# Swapping residues in an antibody Fv against a DUF86 protein

## The starting design

The starting design is an antibody Fv that sits across the helices and chain ends of a bacterial DUF86 domain-containing protein.

Target: MRDYKLYLSDILESAKKILDYTKNITYDEFMLDSKTIDAVVRNLEIIGEAANKIPEKITALYPEIPWRSMIGMRNLLVHEYFGVSIKIIWETIKRDIPDLIKKIENINL

Starting Fv: VH: QVQLVQSGGGLVKPGGSLRLSCAASGFTISKNIMSWIRQAPGKGLEWVSDIDPDGSSTEYADFVKGRLTISRDNVKNSMYLHMNSLRVEDTAVYYCARQGISSSVWGQGTLVTVSA VL: EIVMTQSPGTLSLSPGETATLSCRASQMIRPYLLAWYQQRRGQAPRLLIYGASDRATDTPDRFRGSGSGTDFILTISRLEPEDFAVYYCQYNGSSPITFGQGTKLEIK

Predicted structure:
């Protein structure tokens, strides 16, 4: 079986969890909710880990999907724990995650 | 407007061969895993084979045991199932399909009958 | 191989009622590769639900998928005459790709 189907499903699942965990809350509430921040960060790491495992011949078919950005966010979160802005995480949740879900769902397996 | 149109099929004797064709219209198959699924009369759906977008990787159900070969021609926007050494138990409607995460496209089905 | 077992085999109901269809995997599976298909008599199968709970394009909102782990449910509320068909669950996360044996939803 093609393992990249599993990695795409991991990306989609984690992205949807992020939206679910942060629905109906404000940035001010998010900033003060360390448990939710930790859950979001872990799922952003999963997204980047899964994206990194997808073969280039597959990612090249979908240049509109931000593969490098997903991998870059994971690398940043893993290596620079205290340097990551909660505002950047929030903007990722609000701008990039909904768009990513739509783009992944348009992939034909 | 998006569709898969199948051709081929028919009646063959055990040990015989057939080639099933599946042509796409309204989309190009070059980004897609393409699949064959079969359904024996009155029975459920059974996966047969998949082929990767560039044709570099193929997978088969164990029951075909090297008798069936999937192929694709992305220039002609078509996929094929080459069937050899056919057995009575291979009698089924064969569907081609495009797999998607949130959508699927299926052909109309092609009947293959293997009978002495 | 992951075996998908559906129950019941046949479900006889009237329009307006609610159908509950079950699909059980032989081991824990990733729900985002679990799908439900509808097949009307004489037609090719049609995707209804992907990711265990997400409706495919053009799937009416009366179709609802749920479940995780090994146990998955398709619920069809306010049955319409066109809903009487055979339903298959499918797992597309392993080789071979496997379908349940089907549940026939028939009109009373």
């Amino acid at each position: 079986m093609r393992d990249y189907k599993l990695y795409l499903s991991d990306i989609l699942e984690s992205a949807k969890k992020i939206l679910d965990y942060t629905k109906n809350i404000t940035y001010d509430e998010f900033m003060l909710d360390s448990k939710t921040i930790d859950a979001v960060v872990r799922n952003l790491e999963i997204i980047g880990e899964a994206a990194n495992k997808i073969p280039e011949k597959i990612t090249a078919l979908y240049p509109e999907i931000p593969w490098r950005s997903m991998i870059g966010m994971r690398n940043l979160l893993v290596h620079e724990y205290f340097g990551v802005s909660i505002k950047i995480i929030w903007e990722t949740i609000k701008r990039d995650i909904p768009d990513l879900i739509k783009k992944i769902e348009n992939i034909n397996l | 407007q998006v569709q898969l149109v199948q051709s081929g099929g028919g009646l063959v004797k055990p040990g015989g061969s057939l080639r099933l064709s599946c042509a796409a219209s309204g989309f190009t198959i070059s980004k897609n895993i393409m699949s064959w699924i079969r359904q024996a009369p009155g029975k459920g759906l059974e996966w047969v084979s998949d082929i990767d977008p560039d044709g570099s990787s193929t997978e088969y159900a164990d029951f075909v045991k090297g008798r069936l070969t999937i192929s694709r021609d992305n220039v002609k926007n078509s996929m094929y199932l080459h069937m050899n050494s056919l057995r009575v138990e291979d009698t089924a409607v064969y569907y081609c399909a495009r797999q998607g995460i949130s959508s699927s496209v299926w052909g109309q089905g092609t009947l293959v009958t293997v009978s002495a | 191989e992951i075996v998908m077992t559906q129950s019941p085999g046949t479900l006889s109901l009237s329009p307006g009622e609610t159908a509950t269809l079950s699909c059980r995997a032989s081991q824990m599976i990733r729900p985002y590769l679990l799908a439900w298909y509808q097949q009307r008599r004489g037609q090719a199968p049609r995707l209804l639900i992907y990711g265990a709970s997400d409706r495919a394009t053009d799937t009416p909102d009366r179709f609802r998928g749920s479940g995780s782990g090994t146990d998955f449910i398709l619920t069809i509320s306010r049955l319409e005459p066109e809903d009487f068909a055979v339903y298959y669950c499918q797992y597309n996360g392993s080789s071979p790709i496997t379908f349940g044996q089907g549940t026939k939803l028939e009109i009373k």

The effects described here are computational: structures and outcomes alike come from prediction, not from an assay. Numbering is sequential along each chain, and antibody residues are marked heavy or light.

Heavy D50, D52 and E59 form salt bridges with target R2, while heavy D54 and S56 hold target K57. Heavy K31 lies against target L61 and Y62, and CDR-H3 follows the target's C-terminus from I104 to L109. CDR-L1 covers the N-terminal helix, where light R30 pairs with target D10. Each mutant is made from the best design so far, called the incumbent.

## Heavy K31T/N32H

Heavy K31T/N32H brings essentially no change in predicted binding. Heavy T31 loses the lysine's hydrogen bond to the backbone of target L61 but still rests against that residue. Heavy H32 hydrogen-bonds to target N108, which the asparagine only grazes. The loss and gain may cancel, and the starting design remains the incumbent.

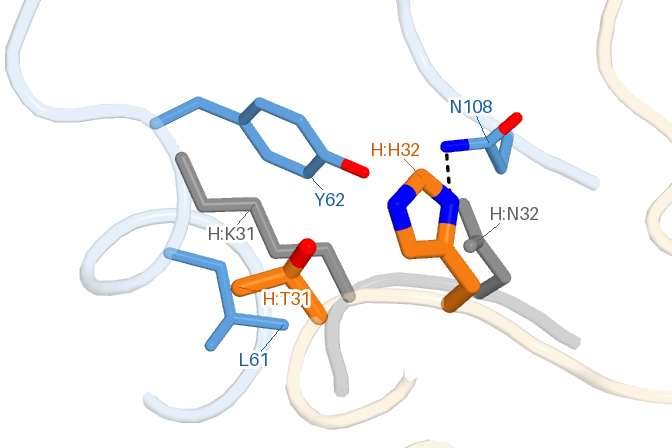
Heavy K31T/N32H beside target L61, Y62 and N108, with old side chains gray, new ones orange and target residues blue. These views use one predicted model apiece and draw its polar contacts as dashes; only those that persist from model to model count as bonds in the text.

## Heavy D52M and light R30T/S95W

Compared with the incumbent, heavy D52M with light R30T/S95W produces far looser predicted binding. The mutant cannot be placed reliably, so its contacts are unknown. The swaps remove charges that pair with target R2 and D10 and add a large ring near target M1. Any of these could be responsible, and none is kept.

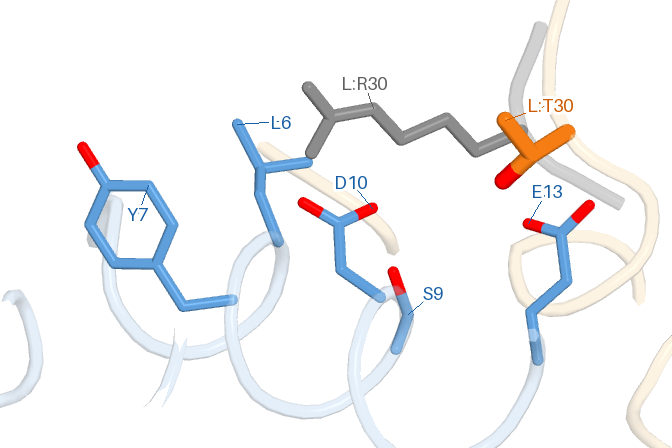
Light R30T, laid onto the earlier pose, near target L6, S9 and D10.

## Light Y32M

The light Y32M mutant is predicted to gain affinity and becomes the incumbent. Methionine keeps the tyrosine's contacts with target S9, L12 and E13 but gives up target K16, and light L33 loses touch with target L6. Lost contacts do not explain a gain, though a flexible side chain may fit this helix surface more easily than a rigid ring.

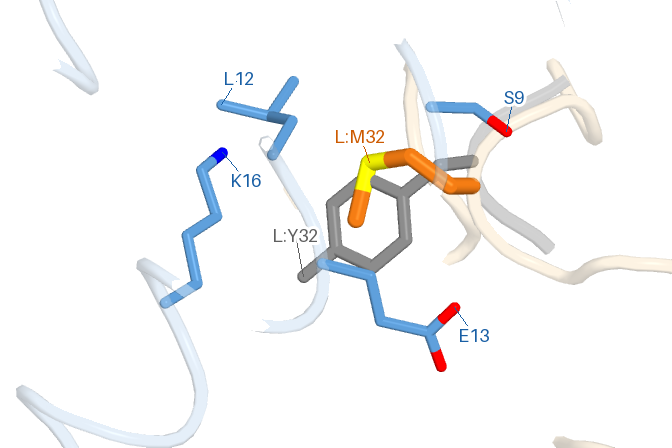
Light Y32M against target S9, L12, E13 and K16.

## Light M32Y/L33A

Applied to the incumbent, light M32Y/L33A strongly disfavors predicted binding and is dropped. The restored tyrosine reaches only target S9, and the alanine, unlike the leucine, makes no steady contact. Light Y50 also stops resting against target E105. The fall is larger than undoing light Y32M should cause, which suggests that light L33 helps seat the loop.

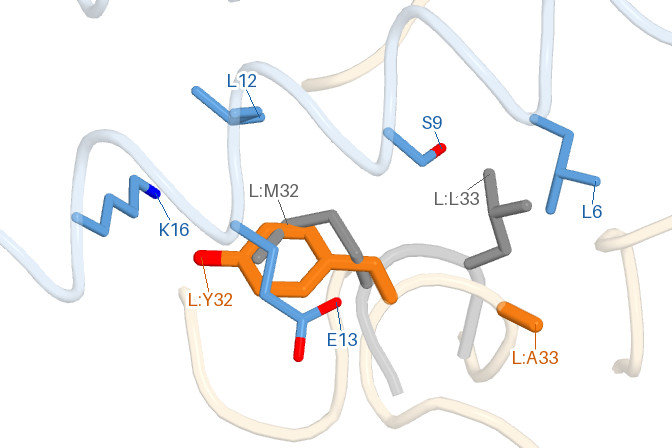
Light M32Y/L33A beside target L6, S9, L12, E13 and K16.

## Heavy G100K and light R30Y

For heavy G100K with light R30Y, the computed change in binding is negligible. Where glycine only brushes the target's tail, heavy K100 lies along N106, I107 and N108 and hydrogen-bonds to N106. Light Y30 covers target L6 and S9 but forfeits the salt bridge to target D10. These effects may offset each other, and the incumbent stands.

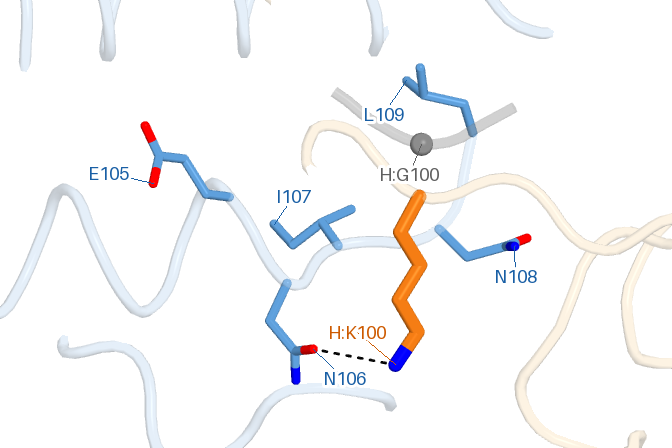
Heavy G100K alongside target E105 through L109.

## Heavy N32E and light Y50F

Heavy N32E with light Y50F produces looser modelled binding than the incumbent and is set aside. Heavy E32 gains a hydrogen bond to target N108. Light F50 still touches target E105 but lacks the hydroxyl that bonds to it, and the backbone bond from heavy K31 to target Y62 also goes. Depriving a carboxylate of its partner is a plausible cost, although neither swap is tested alone.

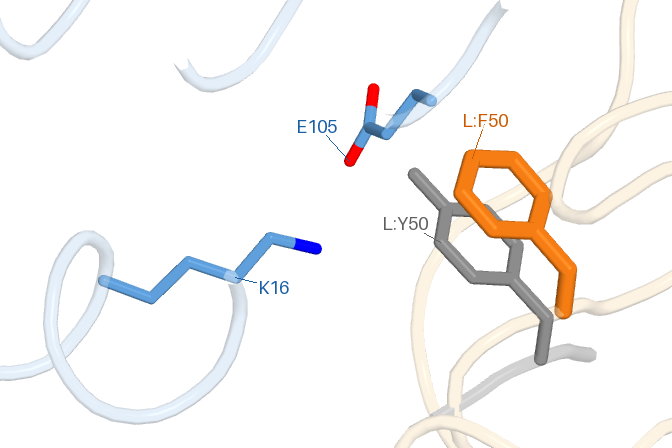
Light Y50F near target K16 and E105.

## Heavy I33Y/R98G and light L33A

The mutant carrying heavy I33Y/R98G and light L33A is expected to lose much affinity and is discarded. No dependable arrangement of the complex emerges. In the incumbent, heavy I33 fits among target R2, K5 and L109, where tyrosine may be too large. The other swaps remove side chains that meet target N108 and S9, so the damage may be shared.

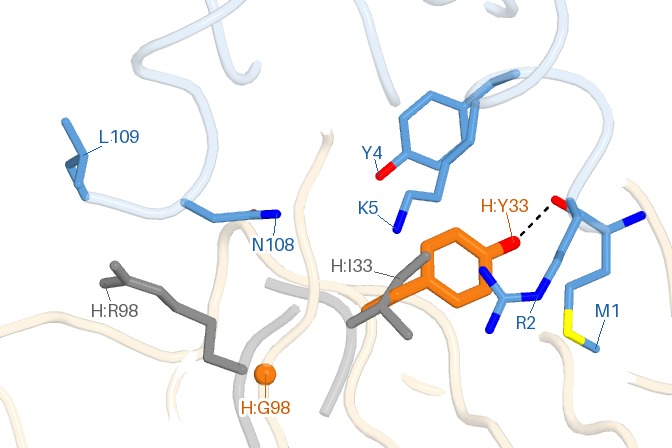
Heavy I33Y/R98G with target R2, Y4, K5, N108 and L109.

## Heavy K31Y

On the incumbent, heavy K31Y sharply disfavors computed binding, so the lysine stays. That lysine lies against target L61 and Y62 and bonds to the L61 backbone, whereas the mutant's position on the target is uncertain. Threonine is tolerated here without that bond, at least alongside heavy N32H, so the ring's bulk is a likelier cause than the missing amine.

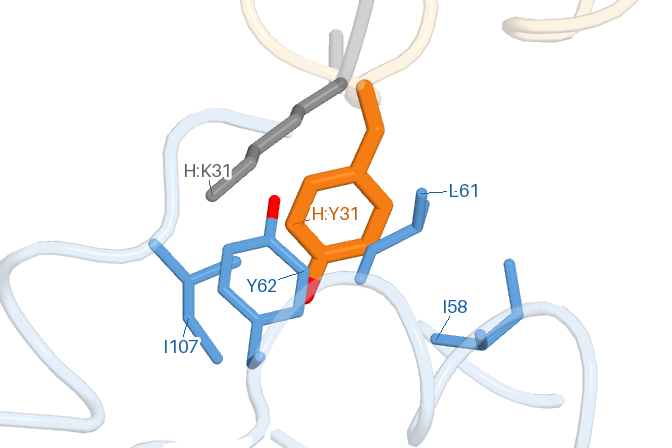
Heavy K31Y, laid onto the earlier pose, near target I58, L61, Y62 and I107.

## Light D54V/N92Q/G93A

The predicted change for light D54V/N92Q/G93A is a decrease in binding, and the incumbent holds. Valine cannot keep the salt bridge to target K16, and the longer glutamine loses the hydrogen bond to target K5. The alanine only skims target L6. Farther away, heavy D54 loses its pairing with target K57. The loss of lysine partners probably matters, but no single swap can be blamed.

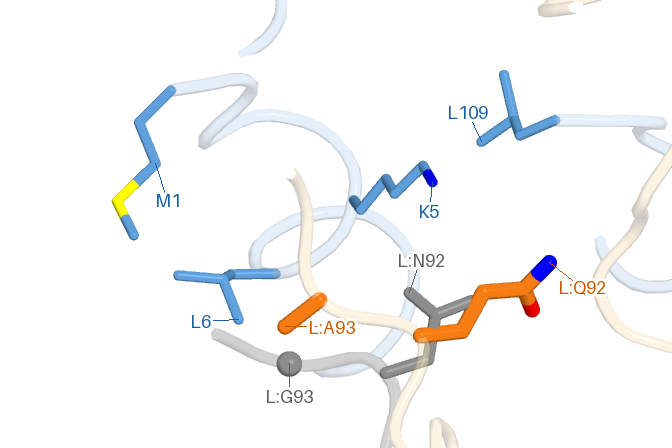
Light N92Q/G93A near target M1, K5, L6 and L109.

## Heavy I33L/G100T

Compared with the incumbent, heavy I33L/G100T produces tighter predicted binding, and both swaps are carried forward. Leucine keeps contact with target R2 and L109 while releasing K5. Threonine fills space that glycine leaves beside target N106, I107 and N108, and hydrogen-bonds to the backbone of target E105.

Nearby, heavy K31 and N32 engage target N108, while heavy R98 loses its hydrogen bond there. A closer fit to the tail is a reasonable explanation, although the threonine's share cannot be separated from the leucine's.

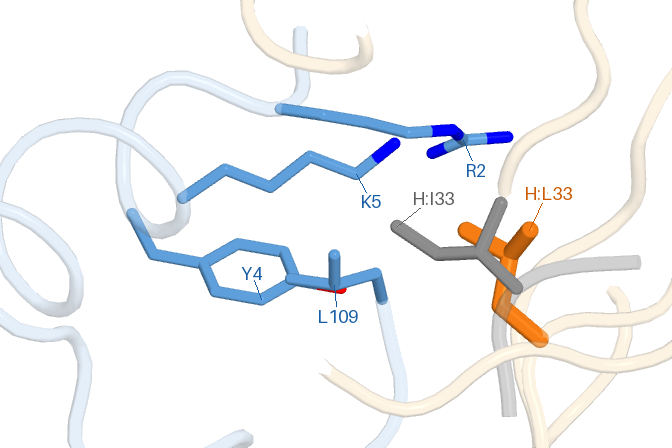
Heavy I33L among target R2, Y4, K5 and L109.

## Heavy N32S/S102E

The heavy N32S/S102E mutant is predicted to lose a great deal of affinity and is not kept. It has no trustworthy placement, leaving only the old contacts as clues. Heavy N32 bonds to target N108, which serine may not reach. Heavy S102 bonds to the backbone of target E105, where glutamate would add bulk and could bring like charges together.

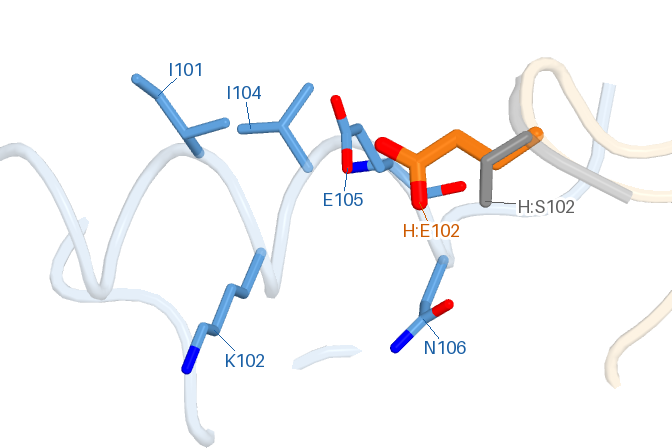
Heavy S102E, laid onto the earlier pose, near target K102, I104, E105 and N106.

## Heavy D50G/S57D and light L33F

Applied to the incumbent, heavy D50G/S57D with light L33F disfavors modelled binding, and the mutant is dropped. Target R2 loses its salt bridge with heavy D50, its hydrogen bonds with heavy S57 and its contact with heavy L33. The new aspartate merely grazes target M1. Light F33 keeps target K5 but trades S9 and L109 for L6. The emptier site around target R2 and the shifted light-chain packing could both contribute.

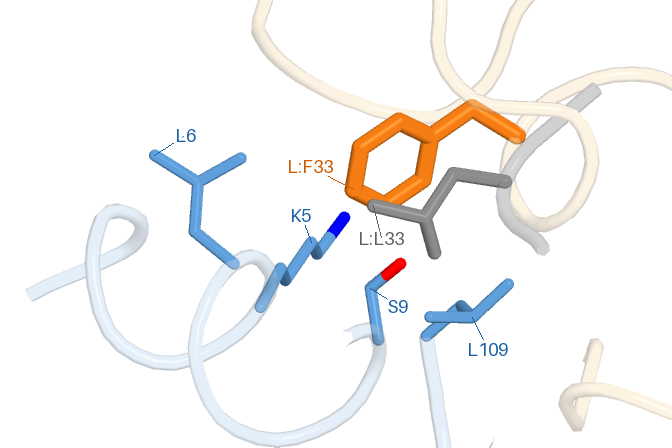
Light L33F beside target K5, L6, S9 and L109.

## Heavy K31G/L33W/S102L

For heavy K31G/L33W/S102L, the prediction is a large decrease in binding, so the incumbent remains. The modelled complex is too uncertain to give new contacts. Glycine removes the side chain that meets target L61, tryptophan may crowd target R2 and L109, and leucine has no hydroxyl for the backbone of target E105. Each is a possible cause.

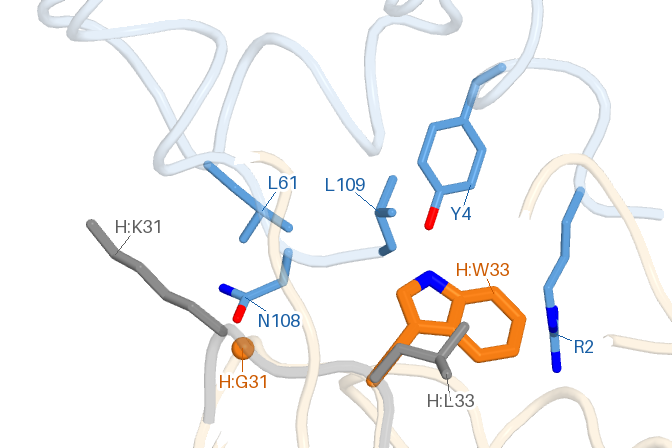
Heavy K31G/L33W, laid onto the earlier pose, near target R2, Y4, L61, N108 and L109.

## Heavy S56A and light P31V

Heavy S56A with light P31V produces far looser computed binding than the incumbent, and neither swap is retained. Alanine cannot make the serine's hydrogen bond to target K57. Light P31 hardly meets target E13, but its ring may shape the loop. With no reliable structure for the mutant, these modest contacts leave the size of the loss unexplained.

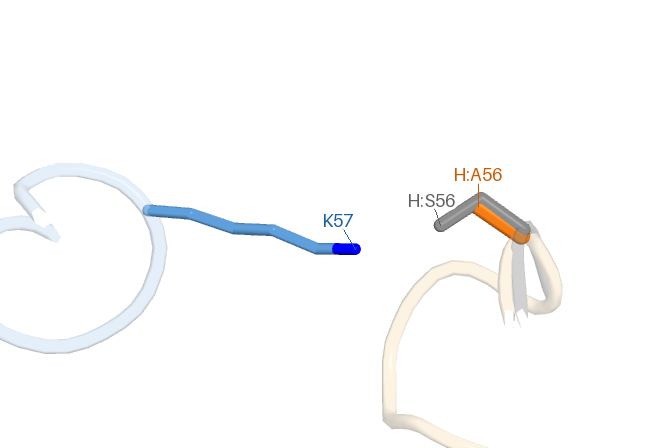
Heavy S56A, laid onto the earlier pose, beside target K57.

## Heavy S57D/I101F and light P31K

The mutant with heavy S57D/I101F and light P31K is predicted to gain affinity and becomes the incumbent. Heavy F101 keeps the isoleucine's packing against target L12, I104, E105 and L109 and extends to L8 and S9, though a backbone bond to target I107 is lost. Light K31, like the proline, makes only glancing contact with target E13.

Heavy D57 forms a salt bridge with target R2. It does not do so alongside heavy D50G and light L33F, which suggests that heavy D50 helps position the arginine. Both the ring and the new charge pair may help, but neither is isolated.

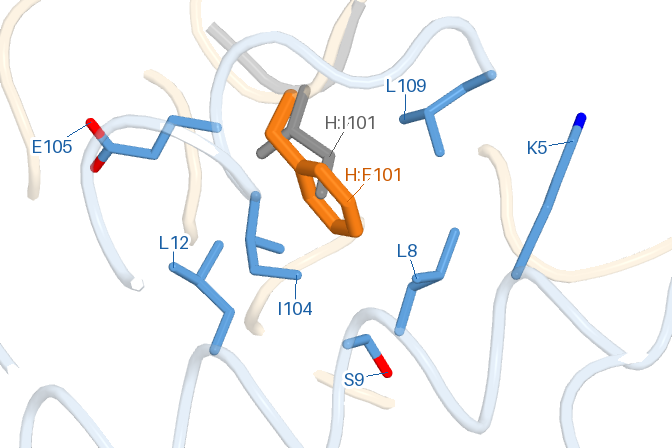
Heavy I101F among target L8, S9, L12, I104, E105 and L109.

## The final design

The best design carries heavy I33L/S57D/G100T/I101F and light P31K/Y32M. Its predicted binding is far better than that of the start, and its interface is modelled with confidence.

Final Fv: VH: QVQLVQSGGGLVKPGGSLRLSCAASGFTISKNLMSWIRQAPGKGLEWVSDIDPDGSDTEYADFVKGRLTISRDNVKNSMYLHMNSLRVEDTAVYYCARQTFSSSVWGQGTLVTVSA VL: EIVMTQSPGTLSLSPGETATLSCRASQMIRKMLLAWYQQRRGQAPRLLIYGASDRATDTPDRFRGSGSGTDFILTISRLEPEDFAVYYCQYNGSSPITFGQGTKLEIK

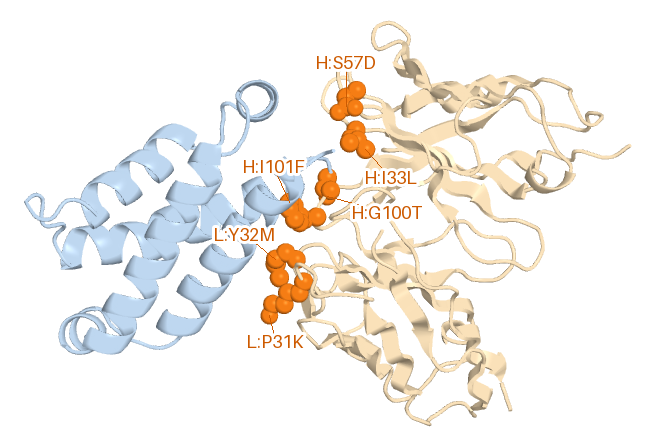
The whole final complex, with the target pale blue, the binder pale orange and side chains that differ from the start as orange spheres.

## What this target wants from a binder

The predictions favor a nonpolar center, with phenylalanine at heavy 101 spanning the target's terminal helices, and methionine at light 32 and leucine at light 33 along the N-terminal one. Only the methionine's benefit is shown by a lone swap. Beside the target's tail, the favored design has small polar side chains: heavy T100 and S102 bond to the backbone of target E105, and heavy N32 bonds to target N108.

Around this center, the predictions favor partners for the target's charges. Heavy D50 and D57 meet target R2, and heavy D52, D54 and S56 meet target K57. Light D54, N92 and Y50 serve target K16, K5 and E105, respectively.

The clearest swap to avoid is tyrosine at heavy 31. On the weaker evidence of combined swaps, the predictions also disfavor aromatic rings in place of leucine or isoleucine at heavy 33, alanine at light 33, larger side chains at heavy 102, and stripping partners from target R2 or the nearby lysines.